# Reading an arginine-rich, aromatic surface with an antibody Fv

The target is an N-acetyltransferase domain-containing protein from the bacterium Actinocatenispora, and the binder is an antibody Fv made of a heavy and a light variable domain. The site poses a mixed chemical problem. Several arginines crowd together, a few acidic residues sit among them, and exposed tryptophans, a tyrosine and a proline form greasy patches alongside. A binder has to answer the positive charge, cover the aromatic surface, and avoid burying a charge or a bulky group where nothing receives it.

Structures and outcomes here are all computed, not measured: they are what a structure prediction model leads us to expect, and real binding may differ.

Target sequence: MNTIEVPEVRDAGAVARMHLRAWYETYDQDGSGVDAAWIAQNLGHLGTAAGIDGWAAEIAVARREPERVFCRIVRTITEVGATTDGATAIDAVTGAGTVRADGDAGGGAPVVGFLYGRRADTVTLGPMYLLAEAQGTGVADLLMGEFLGWAGAAPIRLWVSEFNTRAVRFYTRYGFVATGERELWRDRLRNVRMVRPAGG

Starting Fv, heavy then light chain: VH: EVKLLESGGGLVQPGGSLKLSCAASGFTFGDAYMNWVRQAPGKGLEWIGEIKLPFGLLNYTPSLKDKFIISRDNAKNTLYLQMIKVRSEDTALYYCVRGKDSIEPFESWGQGTLVTVSA VL: QAVVTQESALTTSPGETVTLTCRSSTGAITEEKHVNWVQEKPDHLFTGLIGGTSKRFPGVPARFSGSLIGDKAALTITGAQTEDEAIYFCALNGENGYVFGGGTKLTVL

Folding the sequences together gives this model.
Amino acid sequence: MNTIEVPEVRDAGAVARMHLRAWYETYDQDGSGVDAAWIAQNLGHLGTAAGIDGWAAEIAVARREPERVFCRIVRTITEVGATTDGATAIDAVTGAGTVRADGDAGGGAPVVGFLYGRRADTVTLGPMYLLAEAQGTGVADLLMGEFLGWAGAAPIRLWVSEFNTRAVRFYTRYGFVATGERELWRDRLRNVRMVRPAGG
Amino acid sequence: EVKLLESGGGLVQPGGSLKLSCAASGFTFGDAYMNWVRQAPGKGLEWIGEIKLPFGLLNYTPSLKDKFIISRDNAKNTLYLQMIKVRSEDTALYYCVRGKDSIEPFESWGQGTLVTVSA
Amino acid sequence: QAVVTQESALTTSPGETVTLTCRSSTGAITEEKHVNWVQEKPDHLFTGLIGGTSKRFPGVPARFSGSLIGDKAALTITGAQTEDEAIYFCALNGENGYVFGGGTKLTVL
């Protein structure tokens, strides 16, 4: 069973570790243009104090200024996930290249997804990630529904990896269309811009 | 209006350390894409690195990443550049540069702060 | 690491159209490189002109335009003015961040 909530600052560690794991699950595959070593080099800071502090800062802003920053996390509630026999919080931090969802110092069930957004000159969606165990559960649609409610009538823009056709189809279903604008992030990841027009 | 004011430059001996600051105003600092760029005397521009919001993602010119540390303090609207083990070739004007994202990174520039590395 | 090459100097006259170019040692410049153009006026006064290859920053005069021409990026000044006398740098997004060209000194006589 998946639940959606506004994170507390103390959840930053769990969210940062989940964020790094989501990069490995999403991009450590044939055809992405990157591999595990590249991800460790470019995103590995998410598993460090710097990444936890970055997440803590964003969560604090989301709580202090909810009209400017949208942040929701997804937790999975399972009695099996709480056992030492399964995957424990202790094991989640000991592997150099292995990060697992857990219910660590944040005091809750494991974090298995999030959606982040900002309102500045425009509304920006992203990043958004779900771990494999949260995919296909309908929670992505619930997250998007909350985000769209928060965004209101404003146009929304995002970057999505061209490789990630599942994400592209998901955003297309919600009225996002490709603009033709492209980015080659760090000369390796091809991203395309998508926009959902005003008025929804 | 966007304003970027660098400070902390000055004379430093080879092997020394220096921390540069950039006070920012006229925009929401937490939304900005920030860079450090330098210009050595009689030379062109060299990109030092970036700090990307959200989440403080860092990237550096590879030859500089063990010498320079970019950080920020959102409460003070201040970007920092920590320089360590400086050498004579680090003598330059150092610029704080603000953009909207990785596509438009170099919109607004500060006046620069001069670092002189001399024995 | 890429080497970004620009003309060292160009001369034009008021009212003329002049094109500055930017070339990469790693191959043809594509839209994904997101070329930026920056102007330096006397006493190290830097101003952004173009981002995303062709998008003018707010307040930049319409006579400045960015494009791709063949395998190069280009900054075109249509109807150059005397205040356009400056040094112009291009920047390309590469594997390890941005790389600046050496700059083109434009003289308007």

Residues are numbered sequentially along each chain, not by an antibody scheme. In the starting design, heavy D31 forms salt bridges with target R68 and R118, while heavy F55 sits among target H19, W55, E58, Y116 and P127. Light E32 and K33 pair with target R190 and D187. Each mutant below is compared with the template, meaning the best design so far.

## 1. Heavy chain, D to N at position 31

Predicted binding after heavy D to N at position 31 is far worse than that of the template, which stays as it was. In the template, D31 in CDR-H1 bridges target R68 and R118. With N31 the model finds no arrangement it trusts, so there are no new contacts to read. Asparagine is nearly the same size as aspartate but neutral, so the likely problem is the missing negative charge opposite two arginines.

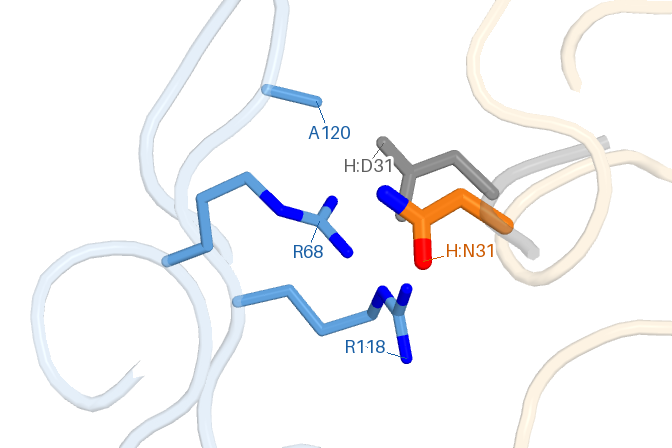
Heavy D to N at position 31, laid onto the earlier design's pose, with the old side chain in gray, the new one in orange and target R68, R118 and A120 in blue. Dashes in these pictures mark polar contacts in a single prediction; a bond that most other predictions lack is treated as absent in the text.

## 2. Heavy chain, N to G at position 59

The predicted effect of heavy N to G at position 59, judged against the template, is a clear improvement, and G59 is carried forward. N59, in CDR-H2, lies against target R186; G59 has only slight contact there. Its neighbors gain instead: heavy K52 now rests on target W185, heavy L53 on R118, and heavy L57 on L46. Perhaps removing the side chain lets this loop settle closer to the target.

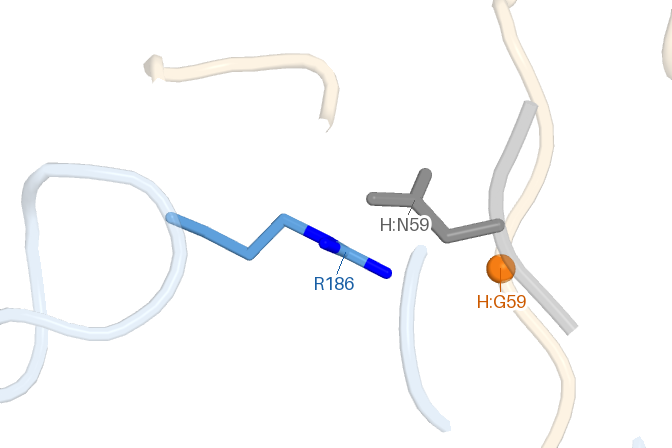
Heavy N to G at position 59, beside target R186.

## 3. Heavy chain, D to E at 31 and L to I at 53; light chain, E to Q at 32

Binding to the target after these three changes together is, tentatively, much reduced in the prediction, and the template is kept. Before the changes, heavy D31 bridges target R68 and R118, heavy L53 lies against R118, and light E32 bridges R182 and R190 while also touching E183 and L184. The mutant yields no dependable pose. The light-chain change removes a negative charge facing two arginines, which may contribute, but the longer acid at 31 and the reshaped side chain at 53 could matter too. The trial cannot divide the blame.

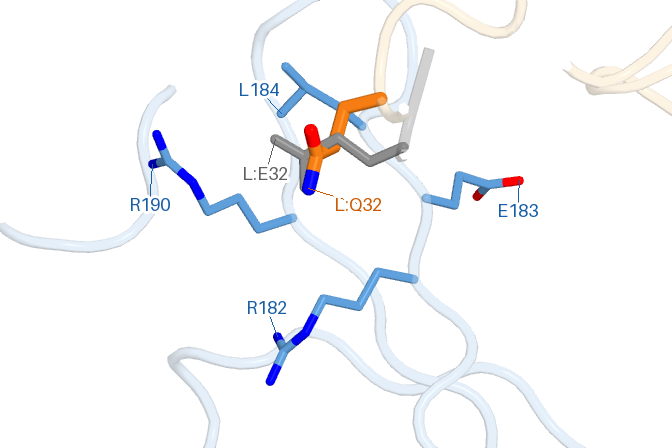
Light E to Q at position 32, with target R182, E183, L184 and R190.

## 4. Light chain, H to R at 34, E to I at 95 and G to Y at 97

For this triple change, binding to the target is predicted to be far lower, and the template does not move. H34 hydrogen-bonds to the backbone of target R182 and rests against E183. E95 pairs with R188 and makes a backbone hydrogen bond to D187, while G97 only grazes R186. None of the replacements can be placed with confidence. Two of them are much larger than what they replace, so crowding is a reasonable suspicion, though no single change can be held responsible.

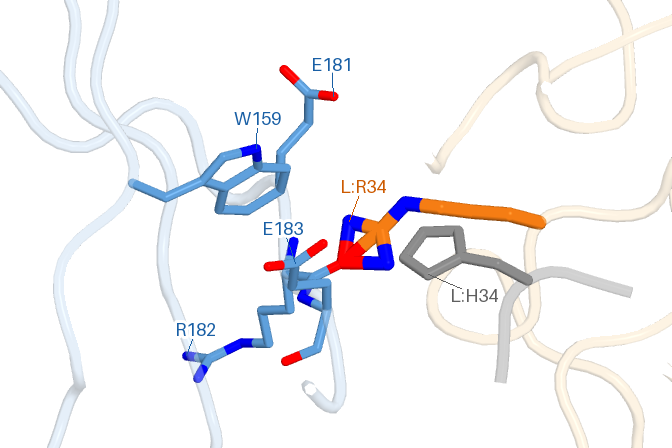
Light H to R at position 34, with target W159, E181, R182 and E183.

## 5. Light chain, G to H at position 94

The predicted binding outcome for light G to H at position 94, with the template as the point of comparison, is a plain loss, so G94 remains. The residue itself hardly changes its relationship to the target: glycine and histidine alike make only slight contact with R186 and D187. The differences lie nearby. Light E32 loses its backbone pairing with target L184, and light E95 loses its backbone hydrogen bond to D187 while gaining contact with R188. The added ring may nudge the light-chain loops out of place.

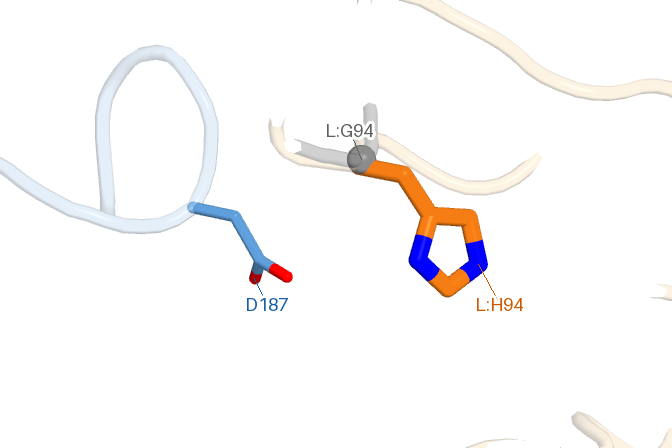
Light G to H at position 94, near target D187.

## 6. Heavy chain, D to Q at 31, E to Q at 50 and P to M at 54

The mutant carrying these three changes is predicted to bind far less well than the template, which is retained. D31 and E50 supply salt bridges, the first to target R68 and R118, the second to R186. P54 covers Y116 and P127. Afterward the model offers no pose worth interpreting. Two negative charges facing arginines disappear at once, a plausible cause, but the proline is replaced in the same step and its share is unknown.

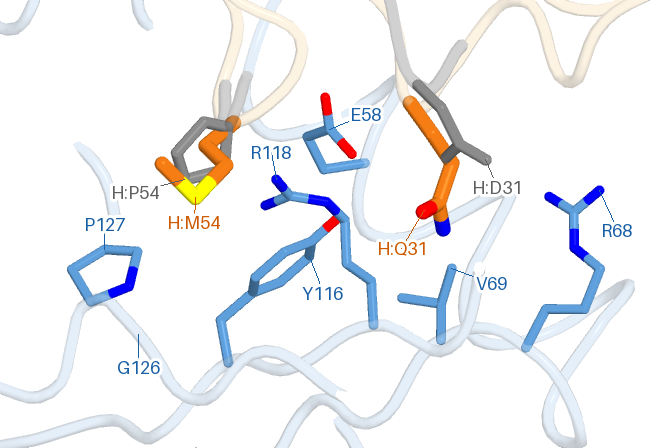
Heavy P to M at position 54 and D to Q at position 31, with target E58, R68, V69, Y116, R118, G126 and P127.

## 7. Light chain, G to N at position 97

Predicted binding after light G to N at position 97 is much worse than that of the template, so the glycine stays. G97 makes only glancing contact with target R186, and N97 makes no lasting contact at all. Light N96 next door picks up hydrogen bonds to target W38 and N42, and heavy P54 gains E58. Against that, heavy K52 leaves W185, heavy L53 leaves R118, and heavy P54 leaves P127. A side chain where there was none may shift the two chains' hold on the surface.

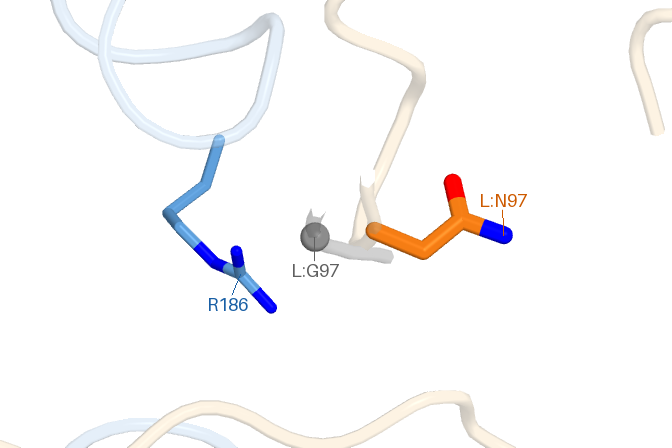
Light G to N at position 97, beside target R186.

## 8. Heavy chain, E to M at position 50

The predicted effect of heavy E to M at position 50, relative to the template, is a large reduction, and E50 is kept. E50 forms a salt bridge with target R186, whereas M50 finds no stable partner and the whole pose shifts. Heavy L53 loses R118 and heavy P54 loses Y116, while heavy T28 comes to rest on A120 and heavy L57 on W185. Methionine is of similar length but uncharged, so it probably leaves R186 unanswered.

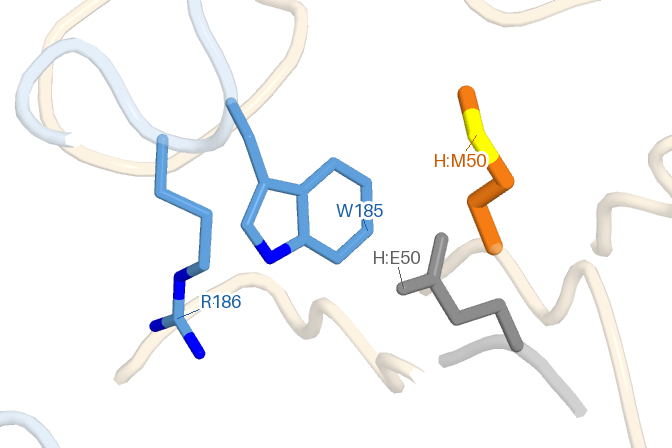
Heavy E to M at position 50, with target W185 and R186.

## 9. Heavy chain, L to R at 58 and I to A at 103; light chain, E to D at 32

Binding to the target after this trio is, tentatively, strongly reduced by the model's reckoning, and the template is unchanged. L58 lies against target H45 and hydrogen-bonds to it through its backbone; R58 merely brushes A50 and R186. I103 covers W159, which A103 no longer reaches. D32 keeps its contact with E183 and L184 but loses the salt bridges to R182 and R190. Shorter side chains at two positions may explain the lost reach, but the three effects cannot be separated.

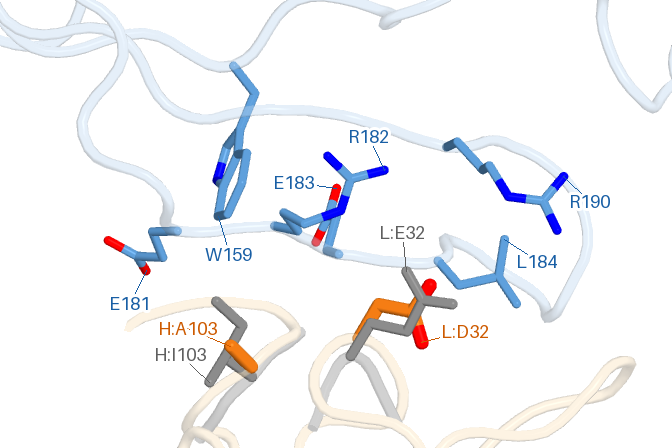
Light E to D at position 32 and heavy I to A at position 103, with target W159, E181, R182, E183, L184 and R190.

## 10. Heavy chain, D to S at 101; light chain, N to P at 93 and E to K at 95

For this combination, binding to the target is predicted to be higher, and all three changes enter the template. Heavy 101 has little to lose, going from a faint touch on target R193 to none. Light 93 stays at the edge of the contact in both forms. At light 95, the glutamate's salt bridge with R188 and backbone bond to D187 give way to a lysine that lies along W38 and R188 and makes a backbone hydrogen bond to W38. The lysine sits near a like charge, so its long carbon chain covering the tryptophan may be what compensates. Which change brings the gain is not resolved.

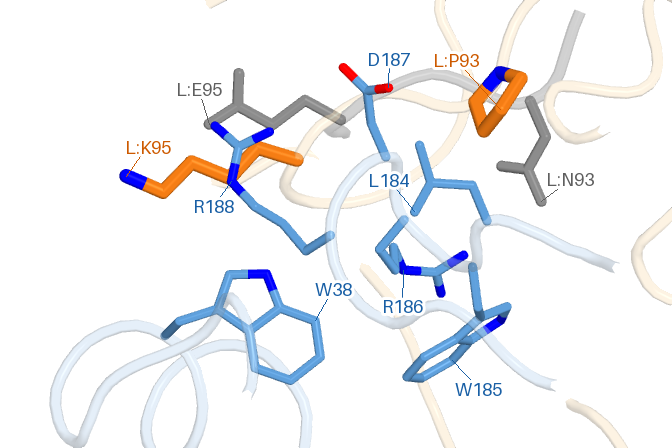
Light E to K at position 95 and N to P at position 93, with target W38, L184, W185, R186, D187 and R188.

## 11. Light chain, N to D at position 96

The computed binding outcome for light N to D at position 96, measured against the template, is a heavy loss, and N96 is retained. N96 hydrogen-bonds to target N42; D96 has no steady contact. Light K95 also loses its backbone bond to W38, and heavy P62 comes away from Q41, while heavy G56 gains a backbone hydrogen bond to H45. The two side chains are close in size, so the new negative charge, or the loss of the neutral amide, is the likelier culprit.

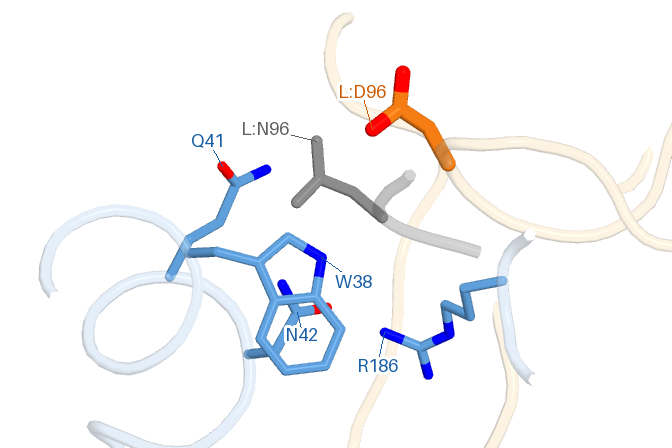
Light N to D at position 96, with target W38, Q41, N42 and R186.

## 12. Heavy chain, L to P at position 53

The mutant with heavy L to P at position 53 is predicted to outperform the template, and P53 is carried forward. The residue's own contact shrinks: L53 rests on target R118, while P53 only skims it. Elsewhere, heavy P54 moves from P127 to E58, and heavy I103 regains W159 while keeping E183. Proline is more rigid than leucine, which may steady the loop, though the contacts alone do not prove it.

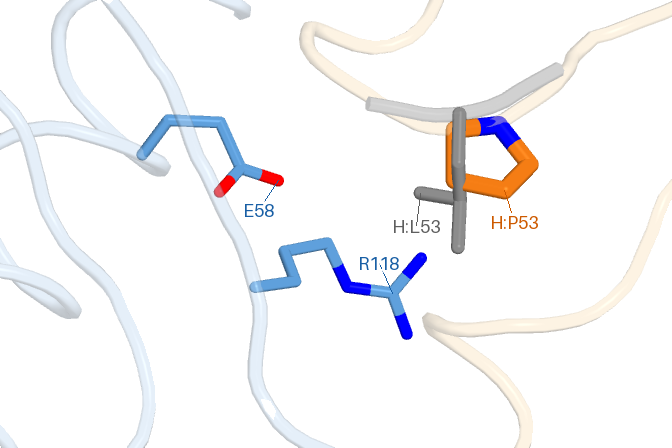
Heavy L to P at position 53, with target E58 and R118.

## 13. Light chain, K to V at position 95

Predicted binding after light K to V at position 95 falls far below that of the template, so K95 stays. The lysine's backbone bond to target W38 and its contact with W38 and R188 all vanish, and V95 touches nothing steadily. Heavy I103 also loses W159 and E183, although heavy L58 gains a backbone hydrogen bond to R186. Valine is much shorter, and probably cannot span the same surface.

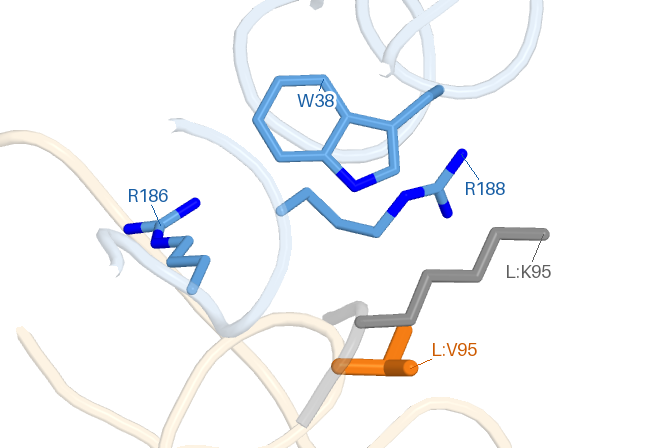
Light K to V at position 95, with target W38, R186 and R188.

## 14. Heavy chain, F to Y at position 55

The predicted effect of heavy F to Y at position 55, set against the template, is a large reduction, and F55 is kept. F55 touches target H19, W55, E58, Y116 and P127. Y55 holds on to H19, W55 and P127 and adds L46, but gives up E58 and Y116. Heavy I103 also loses W159. The extra hydroxyl is the only chemical difference, so this largely aromatic pocket seems to have little room or use for it.

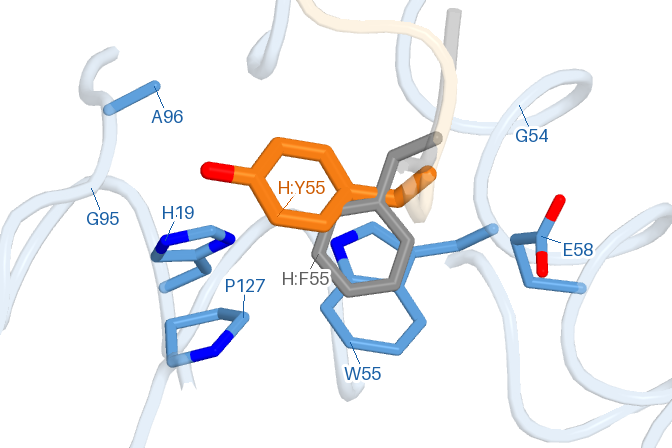
Heavy F to Y at position 55, with target H19, G54, W55, E58, G95, A96 and P127.

## The final design

The overall best is the template after the proline change at heavy 53. It differs from the start by heavy L53P, N59G and D101S and light N93P and E95K, and is predicted to bind far better than the starting Fv.

Final Fv, heavy then light chain: VH: EVKLLESGGGLVQPGGSLKLSCAASGFTFGDAYMNWVRQAPGKGLEWIGEIKPPFGLLGYTPSLKDKFIISRDNAKNTLYLQMIKVRSEDTALYYCVRGKSSIEPFESWGQGTLVTVSA VL: QAVVTQESALTTSPGETVTLTCRSSTGAITEEKHVNWVQEKPDHLFTGLIGGTSKRFPGVPARFSGSLIGDKAALTITGAQTEDEAIYFCALPGKNGYVFGGGTKLTVL

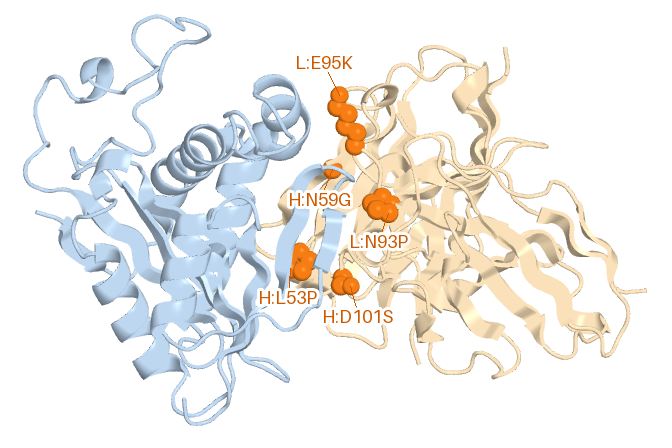
The whole final complex, target in pale blue and binder in pale orange, with the side chains that differ from the start shown as orange spheres.

## What this target wants from a binder

The predictions favor negative charge where the heavy chain meets arginine. D31 answers target R118, and neutral asparagine costs a great deal there; glutamate and glutamine also appear in failed combinations, so exact length may matter. E50 answers R186, and losing its charge alone is costly. Light E32 plays a similar part with R182 and R190, but it was changed only in company, so its importance is less certain.

The aromatic patch favors a purely apolar ring at heavy 55, where even tyrosine is disfavored. Heavy I103 appears useful over target W159, though its replacement was never tested alone.

In the light chain, the predictions favor a long side chain at 95 that can lie along W38 and R188. Lysine serves in the final design despite the nearby positive charge, and valine does not replace it. At 96 they favor a neutral amide facing N42, not an acid. Glycine is preferred at 94 and 97, where added side chains weaken predicted binding with little contact in return.

Finally, direct contact is not everything. Glycine at heavy 59 and proline at heavy 53 each touch the target less than the residue they replace, yet each is predicted to help. Loop shape deserves as much attention as the contacts a side chain makes.